Designing a minibinder for a DUF2513 domain-containing protein

The starting design is an 87-residue helical minibinder with no reliably predicted position on its target, a DUF2513 domain-containing protein from Verrucomicrobiota. Every structure and binding outcome described here is computed, not measured.

Target sequence: MRRDLDVVRQLLELFEKELPGHPVRQIAGEFGIPAIKVCEHIALMCEAGLLEGNCQPITGRIYVKRITWAGHDFLDAARNEDVWQKTKEKAKAAGSWTFALILEILKTEAAKRISGLIS

Starting binder sequence: SERDKRLLDMAEDHAVLVDQYLAEATPSDKSVETIRKGIQYIQELLKELKNATSPEGEEAKRLLREAYKKLVARLAKFEAEVAAMNN

Folding the sequences together gives this model.
């Protein structure tokens, strides 16, 4: 199962705006991906502690109670498009990743942008 | 009826998700558990549809029975494959 960081960011943006407002098939249509991928990403995000809730992949029952503090930190760092693209490049180069590693990379890239240091 | 229409919508959702899940699923303890939960859900919906005679109720039962066949067959296959992995 391939994890897509852009789907993670899009789901966090959606849930920040409106919880738990959409049927899975509607989210899938808006995102242009299969409904099962939406469910699987939500389940992974709950498991990783970005969301409080659950999604049963086959039944399509979404229960997202809220975005956690870690989820908000992730989203806040991911809003800057340059930081986000650099983070995705480094995750791709690493070959495999966890949400903890991605958050660490996001924070590092955001800090580099603020400091303006030339390496 | 309105109830049968809602159950048909749920059956359609489930049928889509079952097909999409099984297209990429690989044998593991997690996928076996997911498939077992899907089977339980179908059984619950079929109980709700037990006495339904409307066109919507009959279509919902048809979709759920097809999804059930797919899940039961895949469960048997995956359980054997997981058991072999543990030897």
């Amino acid at each position: 199962m391939r994890r897509d960081l852009d789907v993670v960011r899009q789901l966090l943006e959606l849930f920040e705006k409106e919880l738990p407002g959409h049927p899975v098939r509607q989210i899938a249509g808006e995102f242009g991906i299969p409904a099962i991928k939406v469910c699987e990403h939500i389940a992974l995000m709950c498991e990783a502690g970005l969301l409080e809730g659950n999604c049963q992949p086959i039944t399509g029952r979404i229960y997202v109670k809220r975005i956690t503090w870690a989820g908000h930190d992730f989203l806040d760092a991911a809003r800057n498009e340059d930081v986000w693209q650099k983070t995705k490049e480094k995750a791709k180069a690493a070959g495999s990743w966890t949400f903890a590693l991605i958050l660490e990379i996001l924070k590092t890239e955001a800090a580099k942008r603020i400091s303006g240091l030339i390496s | 009826s309105e109830r049968d229409k809602r159950l048909l919508d749920m059956a359609e959702d489930h049928a889509v998700l079952v097909d999409q899940y099984l297209a990429e699923a690989t044998p593991s303890d997690k996928s076996v558990e997911t498939i077992r939960k899907g089977i339980q859900y179908i059984q619950e919906l079929l109980k709700e549809l037990k006495n339904a005679t409307s066109p919507e109720g009959e279509e919902a039962k048809r979709l759920l029975r097809e999804a059930y066949k797919k899940l039961v067959a895949r469960l048997a296959k995956f359980e054997a494959e997981v058991a072999a992995m543990n030897n």

Each variant is made from, and compared with, the best design so far, called the working design. Residues belong to the binder unless marked as the target's.

What does L71→T do in helix 3? It is predicted to be harmless but no help. With either leucine or the smaller, polar threonine, the binder has no dependable placement, so there are no contacts to compare. The starting design stays.

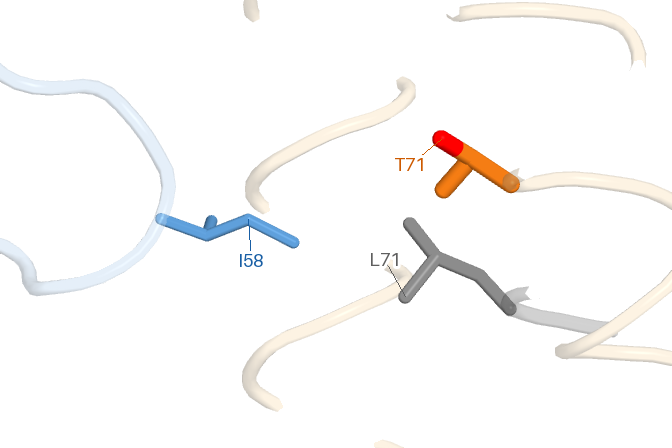
L71→T with target I58, showing the old side chain in gray, the new one in orange and the target in blue. In every panel, a dashed line is a polar contact in that particular model; the discussion ignores those that don't recur across predictions.

How does Q20→E in helix 1 fare? It brings a large predicted gain. The binder now takes a defined position, with E20 lying against target P34, A35 and I36 and hydrogen bonding to the backbone of the latter two. These residues begin a target helix, where exposed backbone NH groups typically welcome a negative charge, which may explain the advantage over neutral glutamine. E20 enters the working design.

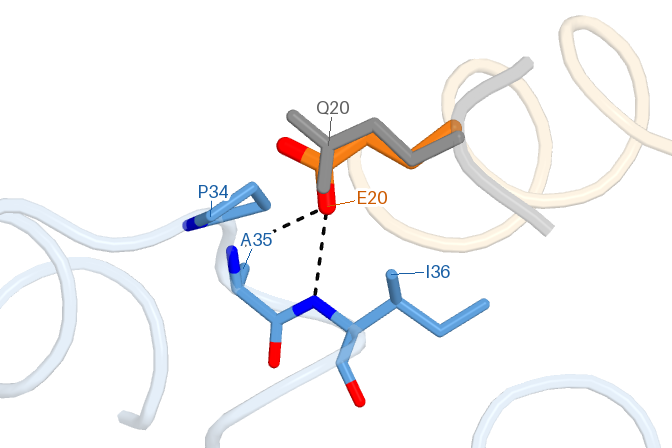
Q20→E with target P34, A35 and I36.

What follows from E20→L, Y21→V and K37→T together? A large predicted loss follows, and the variant is dropped. Previously E20 bonded to the target backbone, Y21 rested on target I36 and I58, and K37 met target T59; now the binder cannot be placed reliably. Leucine cannot make glutamate's hydrogen bonds, though any of the three mutations could contribute.

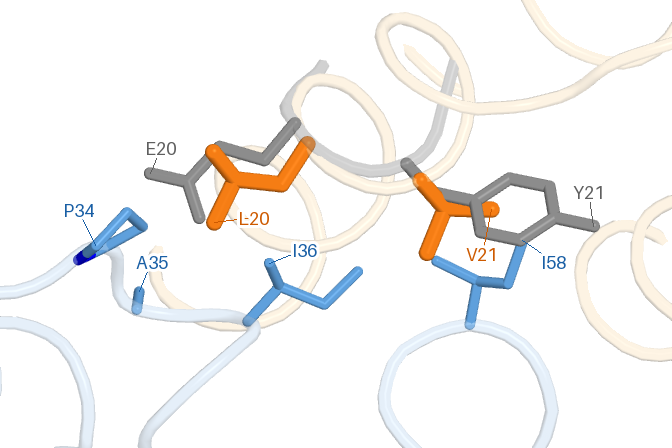
E20→L and Y21→V laid onto the earlier pose, with target P34, A35, I36 and I58.

What about V16→I, E20→L and E48→A? This set is predicted to be very harmful and is not kept. It alters V16's contact with target R25 and removes both E20's hydrogen bonding group and the charge that paired E48 with target R61. No clear binding position survives. E20→L is again a suspect, but is not isolated.

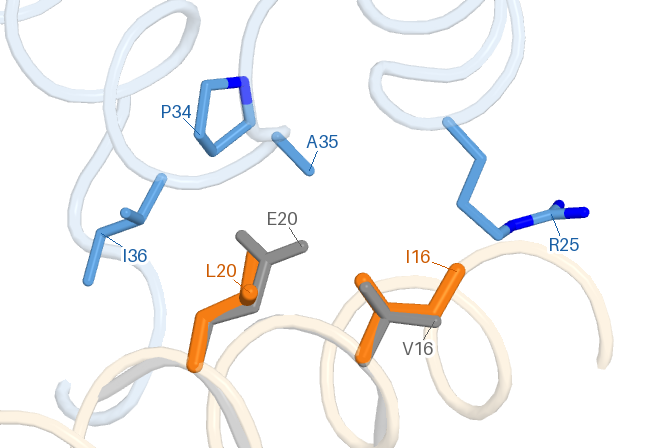
E20→L and V16→I laid onto the earlier pose, with target R25, P34, A35 and I36.

How do D9→E, E20→Q and E48→K affect the design? The predicted loss is large, so none is retained. D9 and E48 had formed salt bridges with target R25 and R61, respectively. Lengthening the first acid, reversing the second's charge and neutralizing position 20 together leave the placement uncertain, plausibly because the charges match less well.

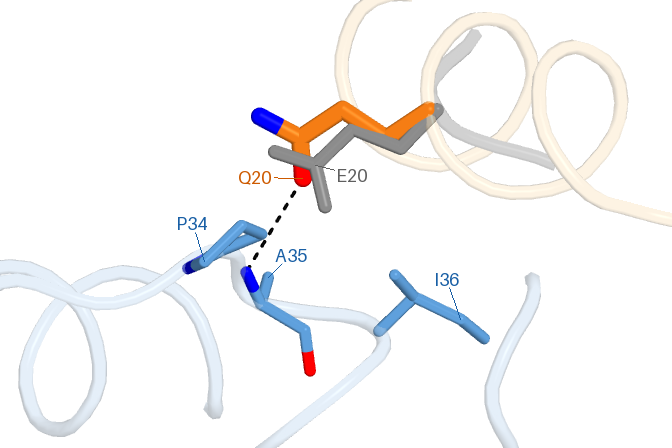
E20→Q with target P34, A35 and I36.

What happens with E12→R, K37→R and E48→K? They are predicted to do considerable harm and are discarded. Positions 12 and 48 lose their salt bridges to target R25 and R61, and position 37 leaves target T59 to graze target Q56. The binder shifts, making some new contacts but breaking D9's bridge to target R25. Added positive charge probably suits this arginine-bearing surface poorly.

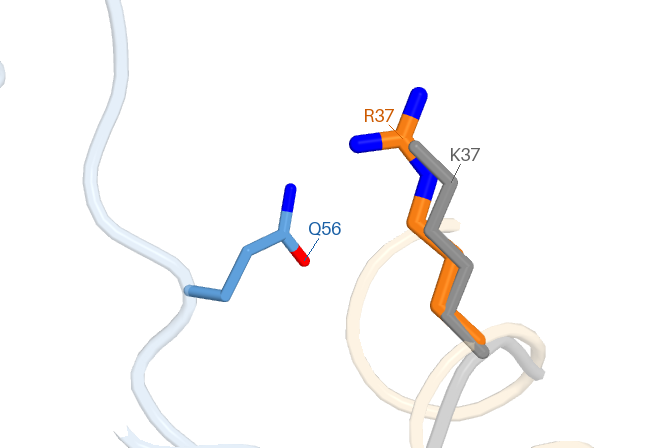
K37→R with target Q56, the old binder laid onto the new pose.

Where do M10→W, E12→L and A80→K lead? They give a predicted gain. Tryptophan takes over methionine's contact with target R61, and its broad ring may suit arginine's flat, charged end. L12 still lies against target R25, without the salt bridge, while D9 adds a backbone hydrogen bond to that arginine and V16 loses touch with it. Position 80 has no lasting target contact either way. Credit cannot be divided, and all three join the working design.

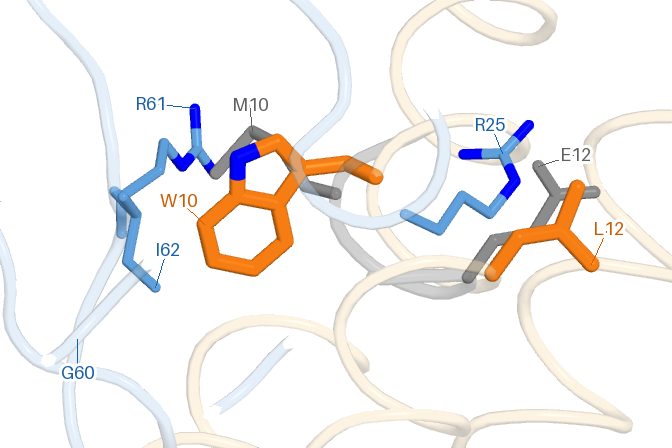
M10→W and E12→L with target R25, G60, R61 and I62.

What does E20→F do alone? It is predicted to be very harmful. A phenyl ring cannot replace the hydrogen bonds to the backbone of target A35 and I36, and the binder no longer settles in a trustworthy position. This site appears to need more than nonpolar contact, and E20 stays.

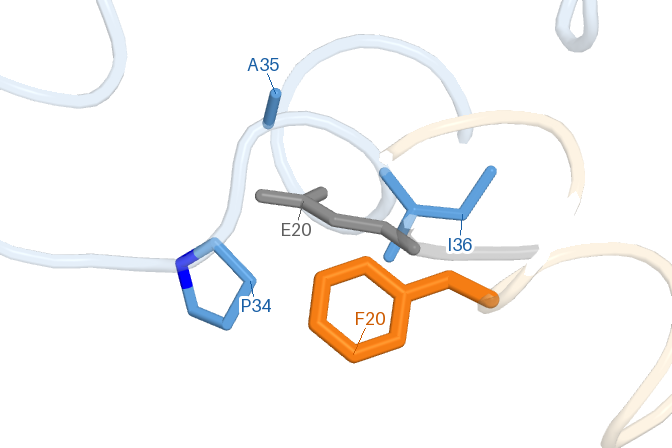
E20→F with target P34, A35 and I36.

How do W10→M, D29→E and G38→A fare? The result is a predicted loss, leaving the working design unchanged. Methionine does not maintain tryptophan's contact with target R61, and position 29 stays off the interface. A38 meets target I58 and helix 1 gains contacts, but K37, Y41 and E48 in helix 2 lose theirs with target T59, G60 and R61, respectively. Either interface mutation could be responsible.

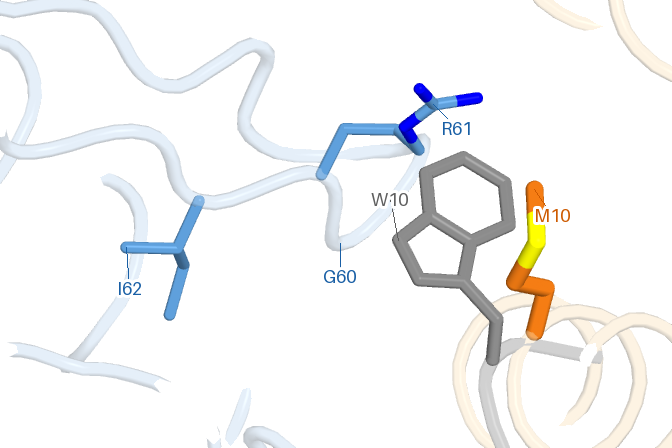
W10→M with target G60, R61 and I62.

What comes of D13→I, L17→F and G38→L? A large predicted loss rules them out. D13 had hydrogen bonded to the backbone of target V24 and R25 and paired with that arginine's charge, roles isoleucine cannot fill. L17, against target A35 and I36, and G38, near target I58 and T59, both grow bulkier. Lost bonds or crowding could explain why no convincing placement remains.

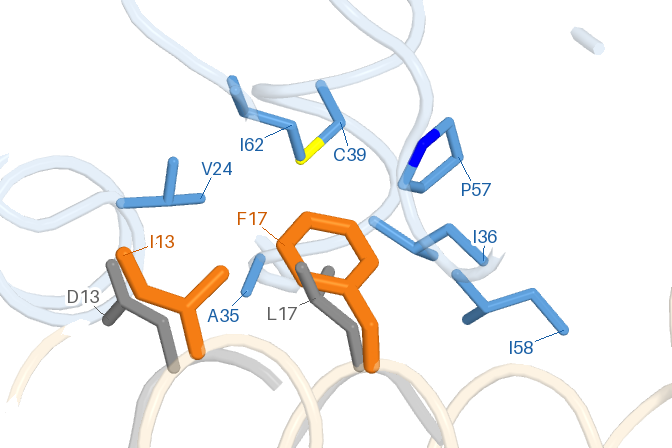
D13→I and L17→F laid onto the earlier pose, with target residues including V24, A35, I36 and I58.

And G38→A by itself? It is predicted to be very harmful, more so than alongside W10→M and D29→E. Glycine only skims target I58 and T59, whereas alanine presses on target I58, and K37 loses target T59. The added methyl may disturb a close fit, but D13, V16 and L17 gain contacts, so the size of the loss is not well explained. G38 stays.

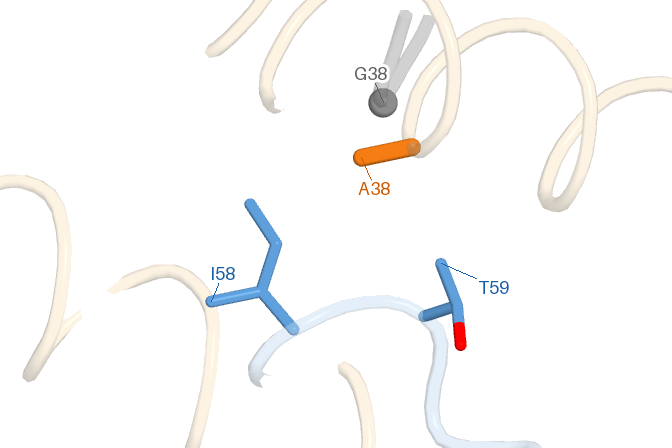
G38→A with target I58 and T59.

Does E33→S change anything? It is predicted to be harmless, with no real gain. Neither side chain at this helix 2 position keeps in contact with the target, which fits the neutral outcome. The mutation is not adopted here.

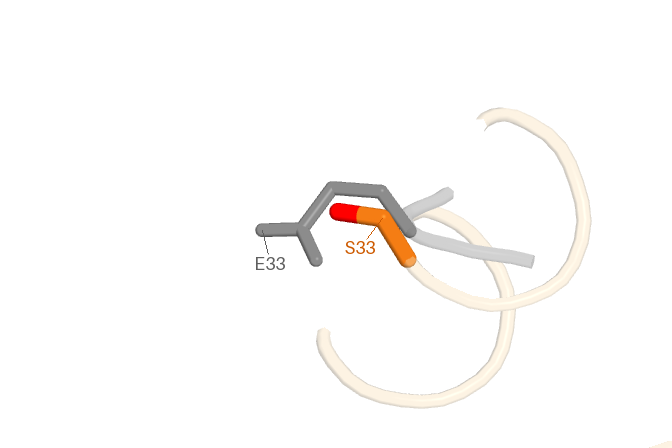
E33→S, with no target residue close enough to draw.

What is the effect of D13→S, V18→L and E20→I? The variant suffers a large predicted loss and is set aside. It removes two acids that bonded to the backbone, at target V24 and R25 and at target A35 and I36, and enlarges a side chain touching target I58. The binder's position becomes unreliable, most plausibly through the missing acids.

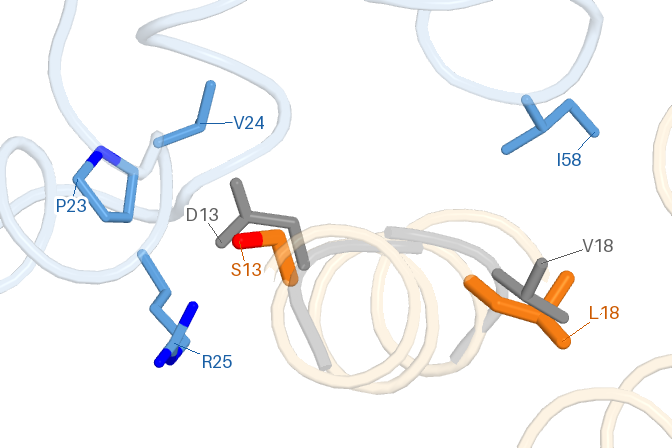
D13→S and V18→L laid onto the earlier pose, with target P23, V24, R25 and I58.

How does the design respond to D9→S? The predicted harm is large. Aspartate made a salt bridge and a backbone hydrogen bond with target R25, while serine merely brushes target P23 and R25. The contacts of K37 with target T59 and E48 with target R61 also disappear. A negative charge here seems to help orient the binder, and D9 is retained.

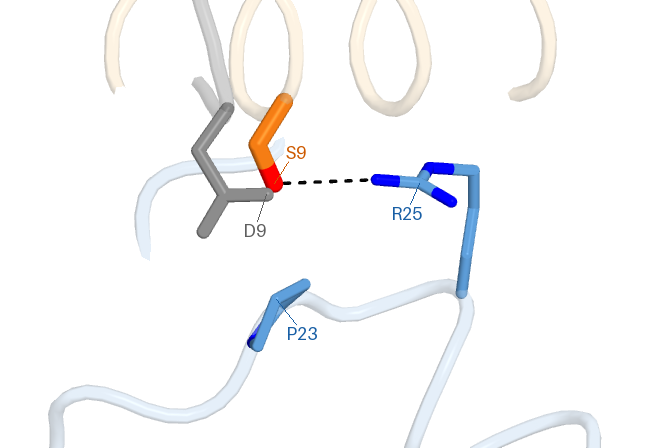
D9→S with target P23 and R25.

What does H14→Y bring? It brings a large predicted loss and is rejected. Histidine rested on target I58; tyrosine keeps that contact, hydrogen bonds to the same residue's backbone and reaches target G60 and I62. However, W10, Y41 and E48 all lose target R61. Accommodating the long, hydroxyl-tipped side chain may cost more nearby than it earns locally.

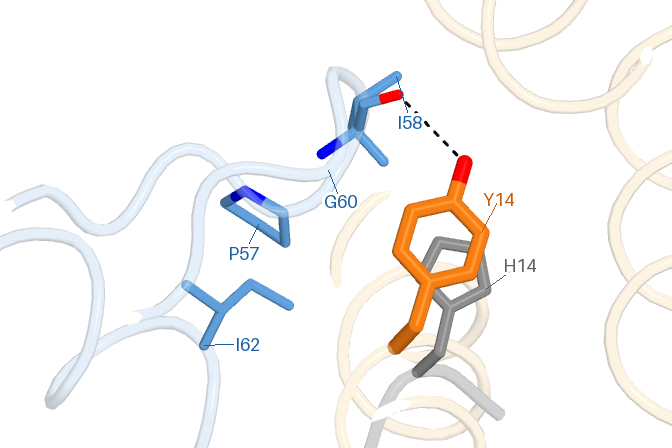
H14→Y with target P57, I58, G60 and I62.

What about H14→F, E33→S and I42→S? Together they are predicted to be helpful, and all enter the working design. F14 extends histidine's contact with target I58 to target T59, while positions 33 and 42 have no steady partner before or after. D13 and V16 gain packing against target R25, as does L17 against target I58, though V18, K37 and Y41 each give up some contact. A ring without tyrosine's hydroxyl may fit better, but F14 is not tested alone.

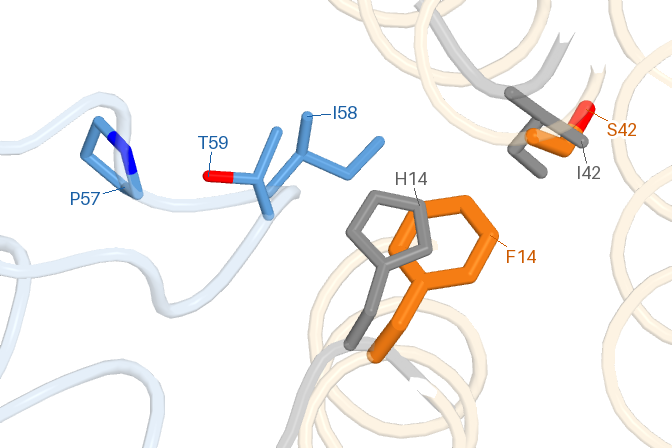
H14→F and I42→S with target P57, I58 and T59.

Where do F14→M, E20→M and I35→V take the design? They cause a large predicted loss and are left behind. The ring against target I58 and T59 goes, along with the acid bonded to target A35 and I36; I35 had only grazed target I58. The binder lacks a dependable placement, as in the earlier variants without E20, although the other mutations may contribute.

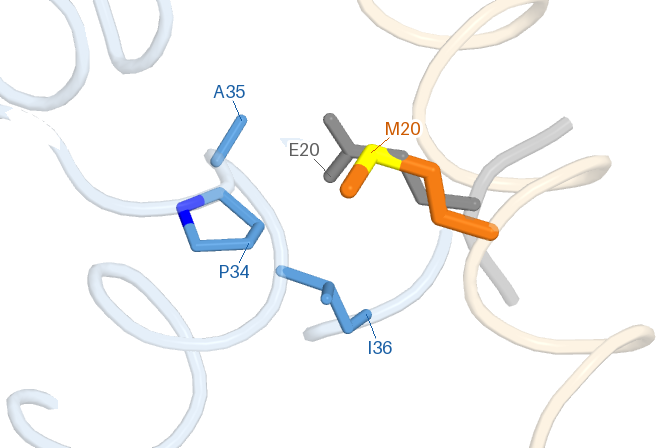
E20→M with target P34, A35 and I36.

How do D13→H, L17→I and E20→Q compare with the working design? They are predicted to be very harmful and are not carried forward. Both backbone-binding acids lose their negative charge, and L17, nestled among target A35, I36, C39, I58 and G60, changes its branching. No clear placement remains, suggesting that polar and hydrophobic character alone is not enough across these sites.

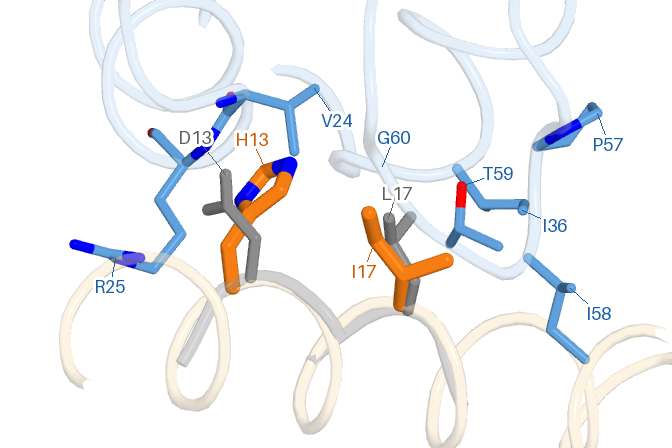
L17→I and D13→H laid onto the earlier pose, with target residues including V24, R25, I36 and I58.

What does V18→H do? It produces a predicted loss, so valine stays. Valine made only glancing contact with target I58, and H18 forms a hydrogen bond with it, backbone to backbone. Meanwhile D13 and V16 lose their packing against target R25, which may outweigh the new bond.

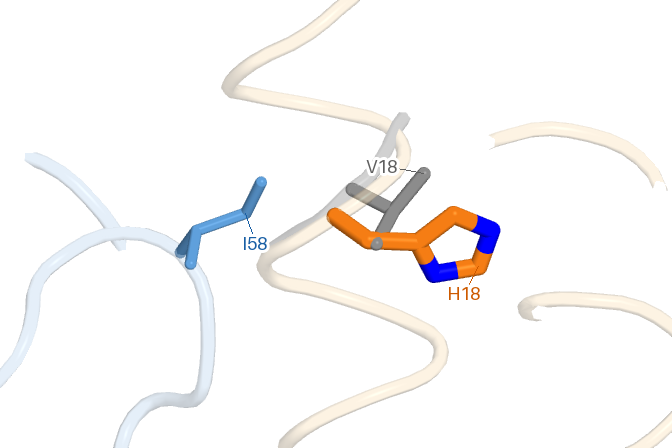
V18→H with target I58.

The best design overall carries M10→W, E12→L, H14→F, Q20→E, E33→S, I42→S and A80→K. It shows a large predicted gain over the start and has a confidently modelled interface.

Final binder sequence: SERDKRLLDWALDFAVLVDEYLAEATPSDKSVSTIRKGIQYSQELLKELKNATSPEGEEAKRLLREAYKKLVARLAKFEKEVAAMNN

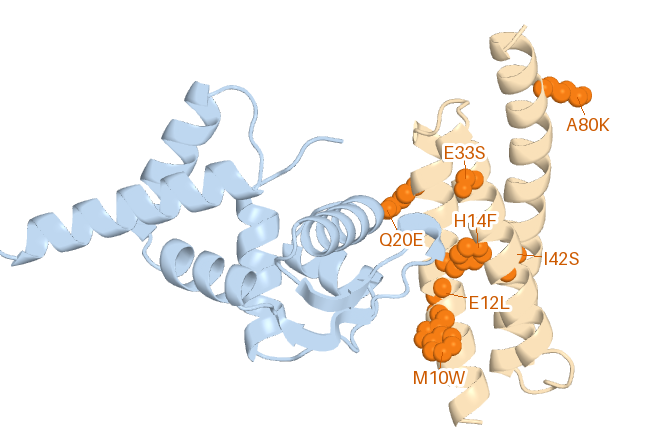
The whole final complex, with the target pale blue, the binder pale orange and side chains that differ from the start as orange spheres.

The predictions favor an interface carried by helix 1 and anchored by three acids: E20 at the backbone of target A35 and I36, D13 at target V24 and R25, and D9 at target R25. Single mutations support E20 and D9, while the case for D13 rests on its contacts and on combined mutations. Around them, the favored design places hydrophobic and aromatic side chains: F14, L17 and Y21 around target I58, L12 and V16 along target R25, and W10 on target R61. Helix 2 adds T34 against target I58 and Y41 against target T59 and R61.

The predictions argue against removing the anchoring acids, setting positive charges opposite the target's arginines, enlarging G38, or using tyrosine at 14 or histidine at 18. They favor keeping the existing contacts with target R25 and R61 over adding a local bond at their expense.